# Single mutations in a nanobody designed against CheX

Target, chemotaxis protein CheX from an Omnitrophica bacterium: MKSAHINPFLTACTDVFMEATSNVLERKEVTTERIETLRFPVTVFLGIAGPLWGQVFYCFEKDTARRTAGKMMGLATPPAELDELSLSAVAELGNIMTGRAIHEFEKMDLQLILTPPSVLLGDRIEYFFSIPTVNIHFTCPFGDIVASVGLVDTQLPPEAPIVVSKKLD

Starting binder, a 117-residue nanobody: EVQLVESGGGLVQPGGSLRLSCVGSGRSLSIFTVGWYRQAPGQEPEFLARIRPAGSTEYADSVKGRFTISRDLAKSTVYLQMDYLKPEDTAVYYCNARSKFQPAEAWGQGTQVTVSS

Co-folded model of the target and the binder:
Amino acid sequence: MKSAHINPFLTACTDVFMEATSNVLERKEVTTERIETLRFPVTVFLGIAGPLWGQVFYCFEKDTARRTAGKMMGLATPPAELDELSLSAVAELGNIMTGRAIHEFEKMDLQLILTPPSVLLGDRIEYFFSIPTVNIHFTCPFGDIVASVGLVDTQLPPEAPIVVSKKLD
Amino acid sequence: EVQLVESGGGLVQPGGSLRLSCVGSGRSLSIFTVGWYRQAPGQEPEFLARIRPAGSTEYADSVKGRFTISRDLAKSTVYLQMDYLKPEDTAVYYCNARSKFQPAEAWGQGTQVTVSS
């Protein structure tokens, strides 16, 4: 994956986090590897479609997600639990970060759309994604956040699955 | 808390145009859904347009094609461009900021738009 596809996410994540929480999100490192397991208990997932195709994940520890949600909601203290409202806030954060990032691709005449965000809860969730990801490791006062971006700019979208086939004699 | 101030209202002739501004302070408008509403005397408030944090927009049928919502995040400002104005568009125009993760909405004080010969 090219750096031109990552820099919009790097900028969008840091800008949106400051706007949403009044806290600095700093890049610690960038790694590239296939991800076979989601190692964080809270993951916000979005799909991206268009001339670029793929997925993005935003991964949080539970306490990091709680404190981030609390700031988004304007609370003096973070919620005690990662409840539905807190999960909605964290999901919206991923949505805004992704929307801001793909806006930069529109400037390159790449019209992209994104799916609604989903939140995955659990430890060590296994999944399969054939496109290698670039993993941006961030830190903030609430803990670490990882943005994992897998985009392809030269491949066609996958064909629709063949749901039913009729046996021919 | 986010605080909102509308401006850009005034008197305009039928067929004319106005651009309303909604400036936010206290918190960034980029994380809120910002909408425009209007209320004429003796009527219920009417939704006109909204822009969501990720950038998508929605319009009421009554203004689709004539009104355009946009934003400048660097200036913490949301705009309503109003074209082909009619006397029926005469009202006080309000901006509103809301989110799915906060119970309270924020409203501006309103700006008067009068469409008259």

The site is mostly helical, with nonpolar target residues such as Ala20, Met72, Met73 and Ile96 alongside the charged Glu19, Glu92 and Arg100. The binder meets it with all three complementarity-determining loops, CDR1, CDR2 and CDR3. Numbering is sequential along each chain and follows no antibody scheme.

All structures and binding outcomes described here are computed, not measured. Each round makes one mutation in the parent, the best design so far.

## 1. Phe101 to asparagine

Asparagine in place of Phe101, in CDR3, greatly weakens predicted binding to the target. The phenyl ring rests against target Met72, Met73, Ala89 and Glu92, whereas the mutant cannot be placed reliably on CheX. A short polar amide is probably a poor substitute on this largely nonpolar patch. The parent is kept.

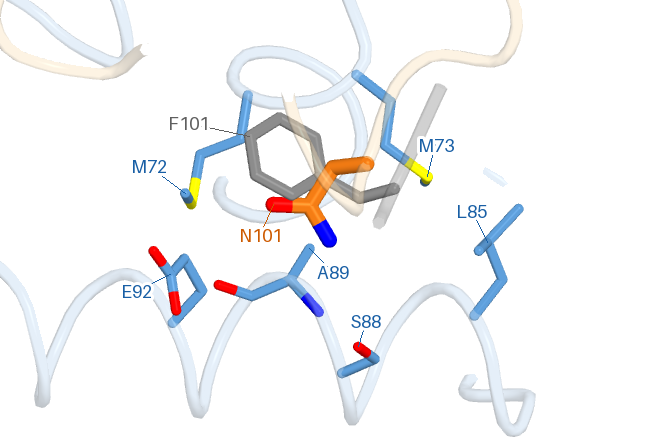
Asparagine (orange) in place of Phe101 (gray), with target residues in blue, including Met72, Met73, Ala89 and Glu92. Throughout, dashed lines are the polar contacts of just the one model drawn; a bond that most other predictions lack is treated as absent in the text.

## 2. Ser28 to histidine

The short version for histidine in place of Ser28, in CDR1: likely better binding. Serine only grazes target Glu19, while the larger imidazole lies against it, and binder framework residue Leu73 gains contact with target Arg100. The added contact surface may account for the gain. This mutant becomes the parent.

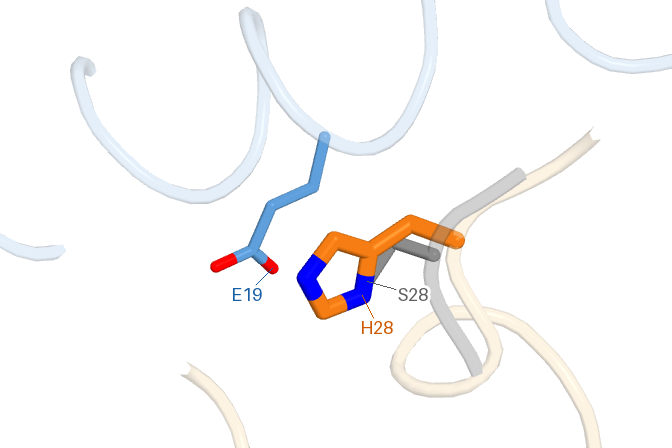
Histidine in place of Ser28, with target Glu19.

## 3. Ala54 to phenylalanine

With phenylalanine in place of Ala54, in CDR2, the predicted affinity for the target falls. Alanine lightly brushes target Asn95 and Gly99. The ring settles against Gly99, but binder Gln102 stops packing against target Met73, suggesting that bulk here disturbs the fit elsewhere. Alanine is retained.

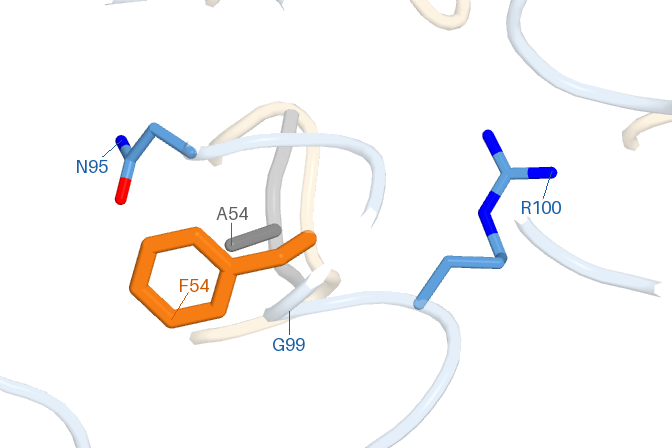
Phenylalanine in place of Ala54, with target Asn95, Gly99 and Arg100.

## 4. Ser30 to glutamate

Glutamate in place of Ser30, in CDR1, sharply weakens modelled binding. Serine forms a hydrogen bond with target Glu19, and the mutant finds no dependable binding position. Replacing a small hydrogen-bond donor with a longer side chain probably breaks this pairing, and repulsion between the carboxylates may add to the cost. The parent stands.

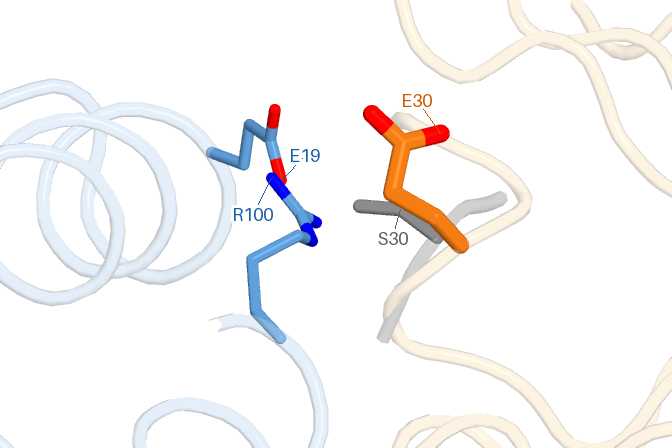
Glutamate in place of Ser30, with target Glu19 and Arg100.

## 5. Ser56 to aspartate

In brief, for aspartate in place of Ser56, in CDR2: likely no change. Neither residue touches the target consistently. Target Arg100 gains a backbone hydrogen bond involving binder Ser30 and loses its contact with binder Leu73, changes that may offset each other. The mutation is not carried forward.

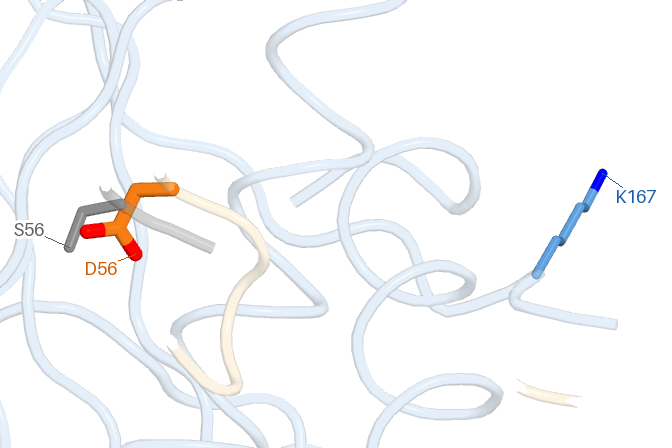
Aspartate in place of Ser56, with target Lys167.

## 6. Gln102 to valine

With valine in place of Gln102, in CDR3, computed affinity stays about where it was. Valine preserves the packing against target Met73 but gives up glutamine's hydrogen bond to that residue's backbone. Binder Pro103 gains contact with target Leu85, while binder Ile31 loses contact with target Glu19. The hydrogen bond appears dispensable, or its loss is compensated. The parent is kept.

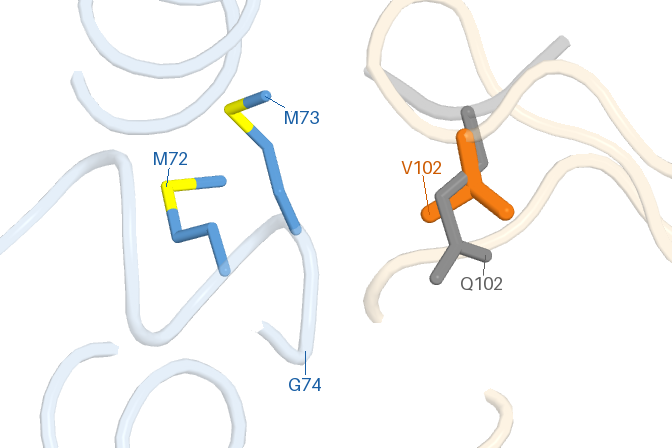
Valine in place of Gln102, with target Met72, Met73 and Gly74.

## 7. Arg52 to lysine

Lysine in place of Arg52, in CDR2, leaves predicted binding essentially unchanged. Neither side chain makes a lasting contact with the target, and both are positively charged, so the interface probably registers little difference. Arginine stays.

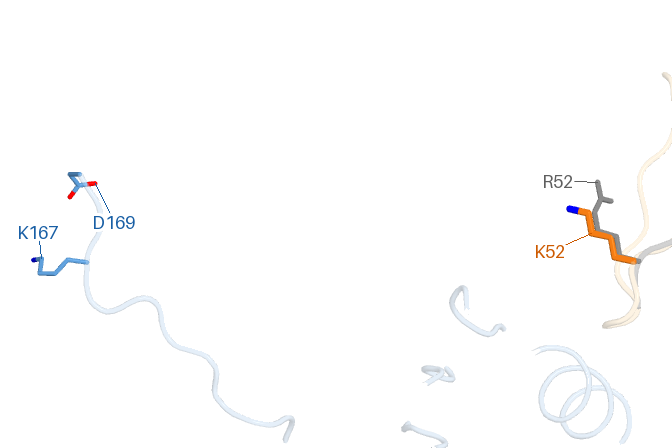
Lysine in place of Arg52, with target Lys167 and Asp169.

## 8. Arg27 to lysine

The short version for lysine in place of Arg27, in CDR1: likely worse binding. Arginine donates hydrogen bonds to the backbone of target Lys71 and Met72, whereas lysine holds no stable contact, so positive charge alone seems insufficient. Binder Ile31 also loses target Ile96, and binder Gln102 loses its hydrogen bond to the target Met73 backbone. New packing, of binder Ala54 against target Asn95 and binder Phe101 against target Leu85 and Ser88, evidently does not compensate. The mutation is dropped.

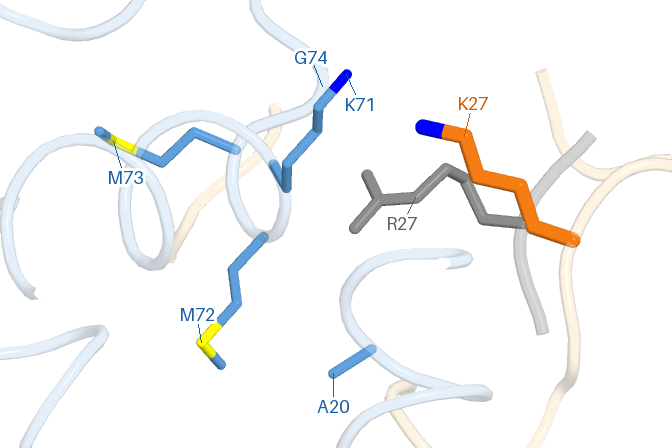
Lysine in place of Arg27, with target Ala20, Lys71, Met72 and Met73.

## 9. Pro53 to glycine

With glycine in place of Pro53, in CDR2, the predicted affinity rises. Proline leans on target Ile96, while glycine only skims Ile96 and Glu92. Neighbouring binder Ala54 now packs against target Asn95, and binder Ile31 loses contact with target Glu19. The contacts at position 53 do not explain the gain, though a more flexible backbone may let the loop seat better. This mutant becomes the parent.

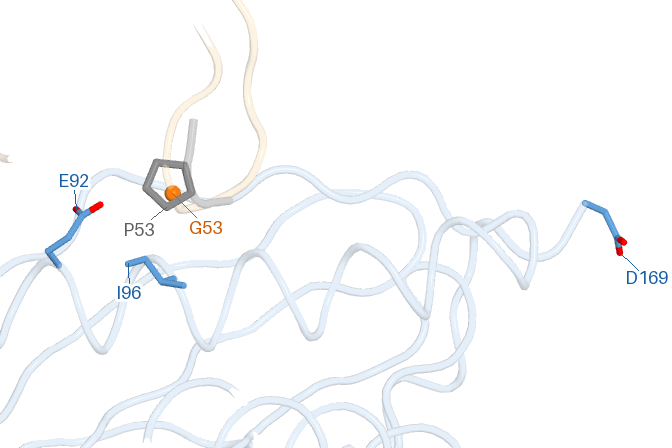
Glycine in place of Pro53, with target Glu92, Ile96 and Asp169.

## 10. Ser30 to phenylalanine

Phenylalanine in place of Ser30 is predicted to weaken binding severely. The ring cannot reproduce the CDR1 serine's hydrogen bond to target Glu19, and no convincing complex emerges. As with glutamate, both the added size and the missing hydroxyl are plausible causes. Serine is retained.

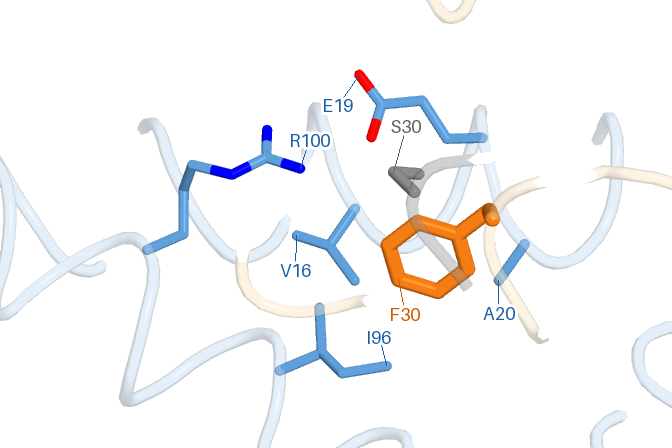
Phenylalanine in place of Ser30, with target Val16, Glu19, Ala20 and Ile96.

## 11. Arg27 to glutamine

In brief, for glutamine in place of Arg27: likely better binding. The neutral amide keeps the hydrogen bonds from CDR1 to the backbone of target Lys71 and Met72. In CDR3, Gln102 gains a hydrogen bond to the target Met72 backbone, and Pro103 meets target Leu85. Taken with the lysine result, this suggests that the geometry of the hydrogen-bond donor matters more than charge. This mutant becomes the parent.

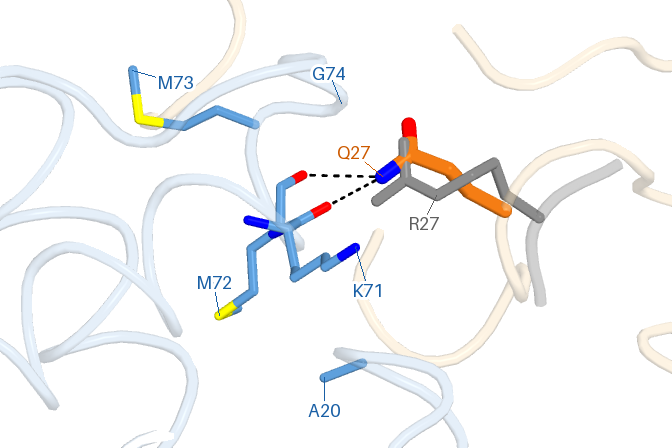
Glutamine in place of Arg27, with target Ala20, Lys71, Met72 and Met73.

## 12. Phe101 to leucine

With leucine in place of Phe101, modelled affinity falls steeply. Leucine still reaches target Met72, Ser88, Ala89 and Glu92, but misses Met73, which the ring also covers. Binder Gln27 loses its hydrogen bonds to the target backbone, and binder Pro103 parts from target Leu85. Hydrophobicity alone seems inadequate without the ring's broad, flat shape. The parent stands.

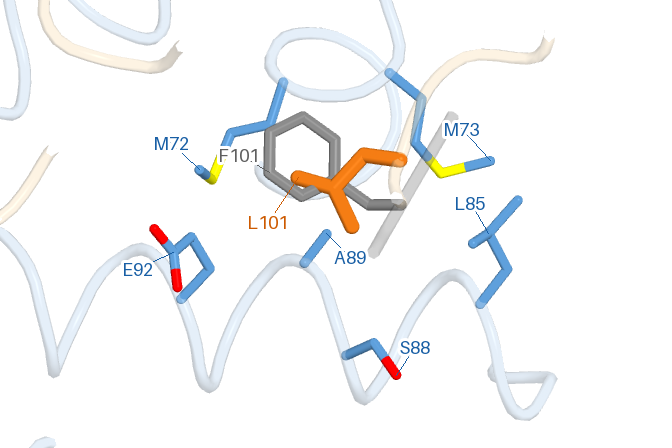
Leucine in place of Phe101, with target Met72, Met73, Ser88, Ala89 and Glu92.

## 13. Ile31 to valine

Valine in place of Ile31, in CDR1, weakens predicted binding. Isoleucine spans target Ala20, Met72 and Ile96. Valine, one carbon smaller, keeps Ala20 and Ile96 but not Met72, and binder Gln27 loses its hydrogen bond to the target Lys71 backbone. The extra carbon probably helps fill this nonpolar space. Isoleucine stays.

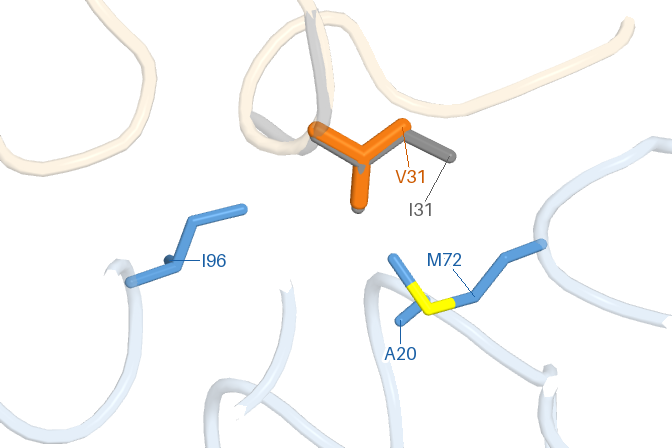
Valine in place of Ile31, with target Ala20, Met72 and Ile96.

## 14. Ser30 to leucine

The short version for leucine in place of Ser30: likely much worse binding. Leucine trades the hydrogen bond to target Glu19 for packing against target Val16, Glu19, Ala20 and Ile96. Meanwhile, binder Gln27 loses its hydrogen bonds to the target backbone, and binder Ile31 loses target Ile96. Although the larger side chain touches more of CheX, it appears to displace its CDR1 neighbours. The mutation is dropped.

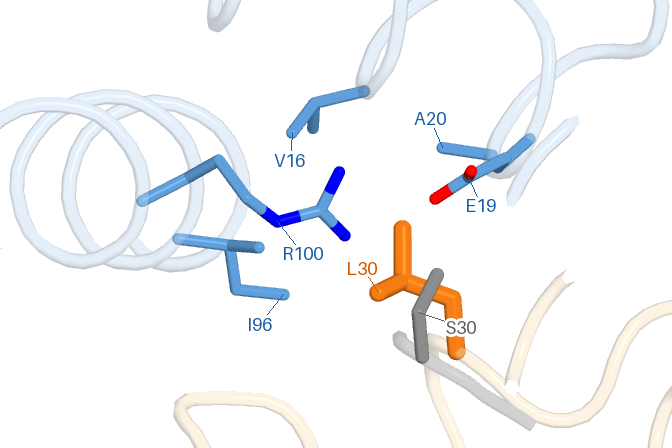
Leucine in place of Ser30, with target Val16, Glu19, Ala20 and Ile96.

## 15. Phe101 to proline

With proline in place of Phe101, the expected affinity drops sharply. Proline retains target Met73 and Ala89 but loses Met72, Ser88 and Glu92. The hydrogen bond from binder Gln27 to target Lys71 also disappears, as does the contact of binder Pro103 with target Leu85. The compact ring probably covers too little surface and may also constrain CDR3. The parent is kept.

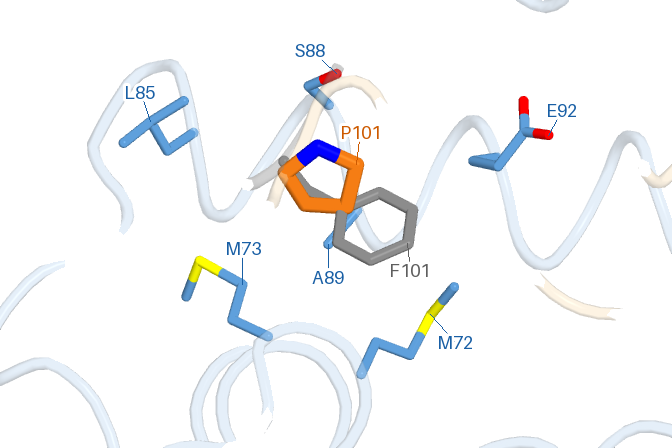
Proline in place of Phe101, with target Met72, Met73, Ser88, Ala89 and Glu92.

## 16. Ala54 to leucine

Leucine in place of Ala54 weakens computed binding. Both residues lie against target Asn95, and the contacts offer no explanation for the loss. Together with the phenylalanine result, it suggests that this CDR2 position prefers a small side chain. Alanine is retained.

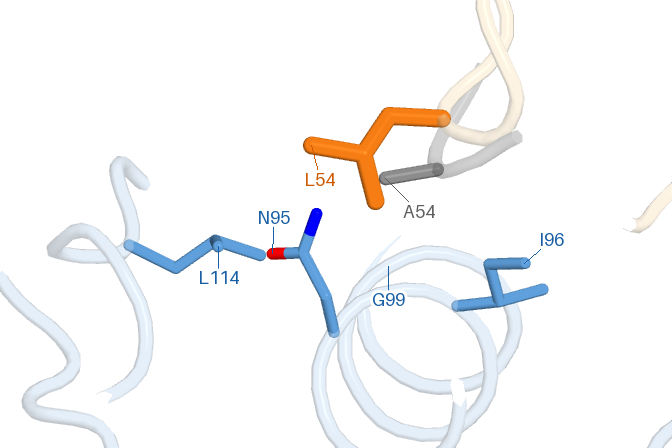
Leucine in place of Ala54, with target Asn95, Ile96, Gly99 and Leu114.

## 17. Ile31 to arginine

In brief, for arginine in place of Ile31: likely far worse binding. Packing against target Ala20, Met72 and Ile96 gives way to a hydrogen bond with the Ala20 backbone. The binder shifts, and its Gln27 loses the hydrogen bonds to target Lys71 and Met72. A long, charged side chain probably fits this nonpolar patch poorly, outweighing any relief as binder Arg71 separates from the like-charged target Arg100. The parent stands.

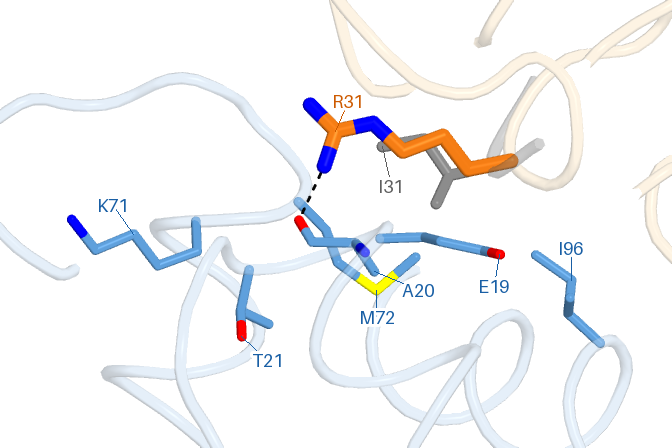
Arginine in place of Ile31, with target Ala20, Lys71, Met72 and Ile96.

## Final design and interface preferences

The best design comes from round 11 and carries glutamine in place of Arg27, histidine in place of Ser28 and glycine in place of Pro53. It is predicted to bind far better than the starting nanobody, and its interface is modelled with confidence.

Final binder: EVQLVESGGGLVQPGGSLRLSCVGSGQHLSIFTVGWYRQAPGQEPEFLARIRGAGSTEYADSVKGRFTISRDLAKSTVYLQMDYLKPEDTAVYYCNARSKFQPAEAWGQGTQVTVSS

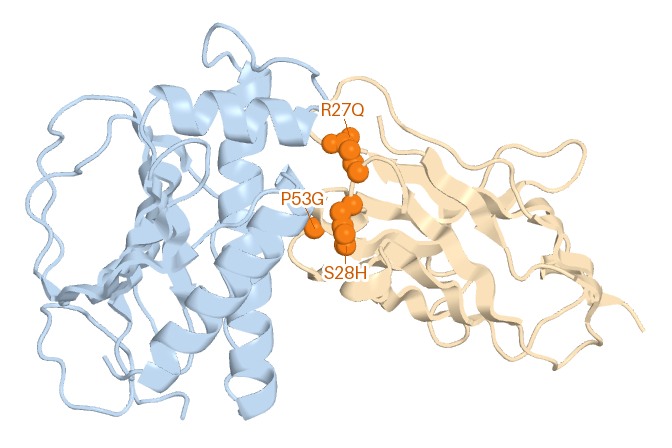
The whole final complex, with the target pale blue, the binder pale orange and the side chains that differ from the start as orange spheres.

The predictions favor an interface built on binder positions 30, 31 and 101. Position 30 suits a small hydrogen-bond donor, serine, facing target Glu19. Position 31 suits a nonpolar side chain with isoleucine's reach across target Ala20, Met72 and Ile96. Position 101 suits phenylalanine's broad ring, covering target Met72, Met73, Ser88, Ala89 and Glu92.

Around this core, they favor glutamine at 27 to bond with the backbone of target Lys71 and Met72, histidine at 28 against target Glu19, and the small glycine and alanine at 53 and 54. Binder positions 52, 56 and 102 each tolerate the one replacement tried. The predictions argue against lysine at 27, bulk or negative charge at 30, a shorter or positively charged residue at 31, large nonpolar residues at 54, and smaller, nonaromatic residues at 101.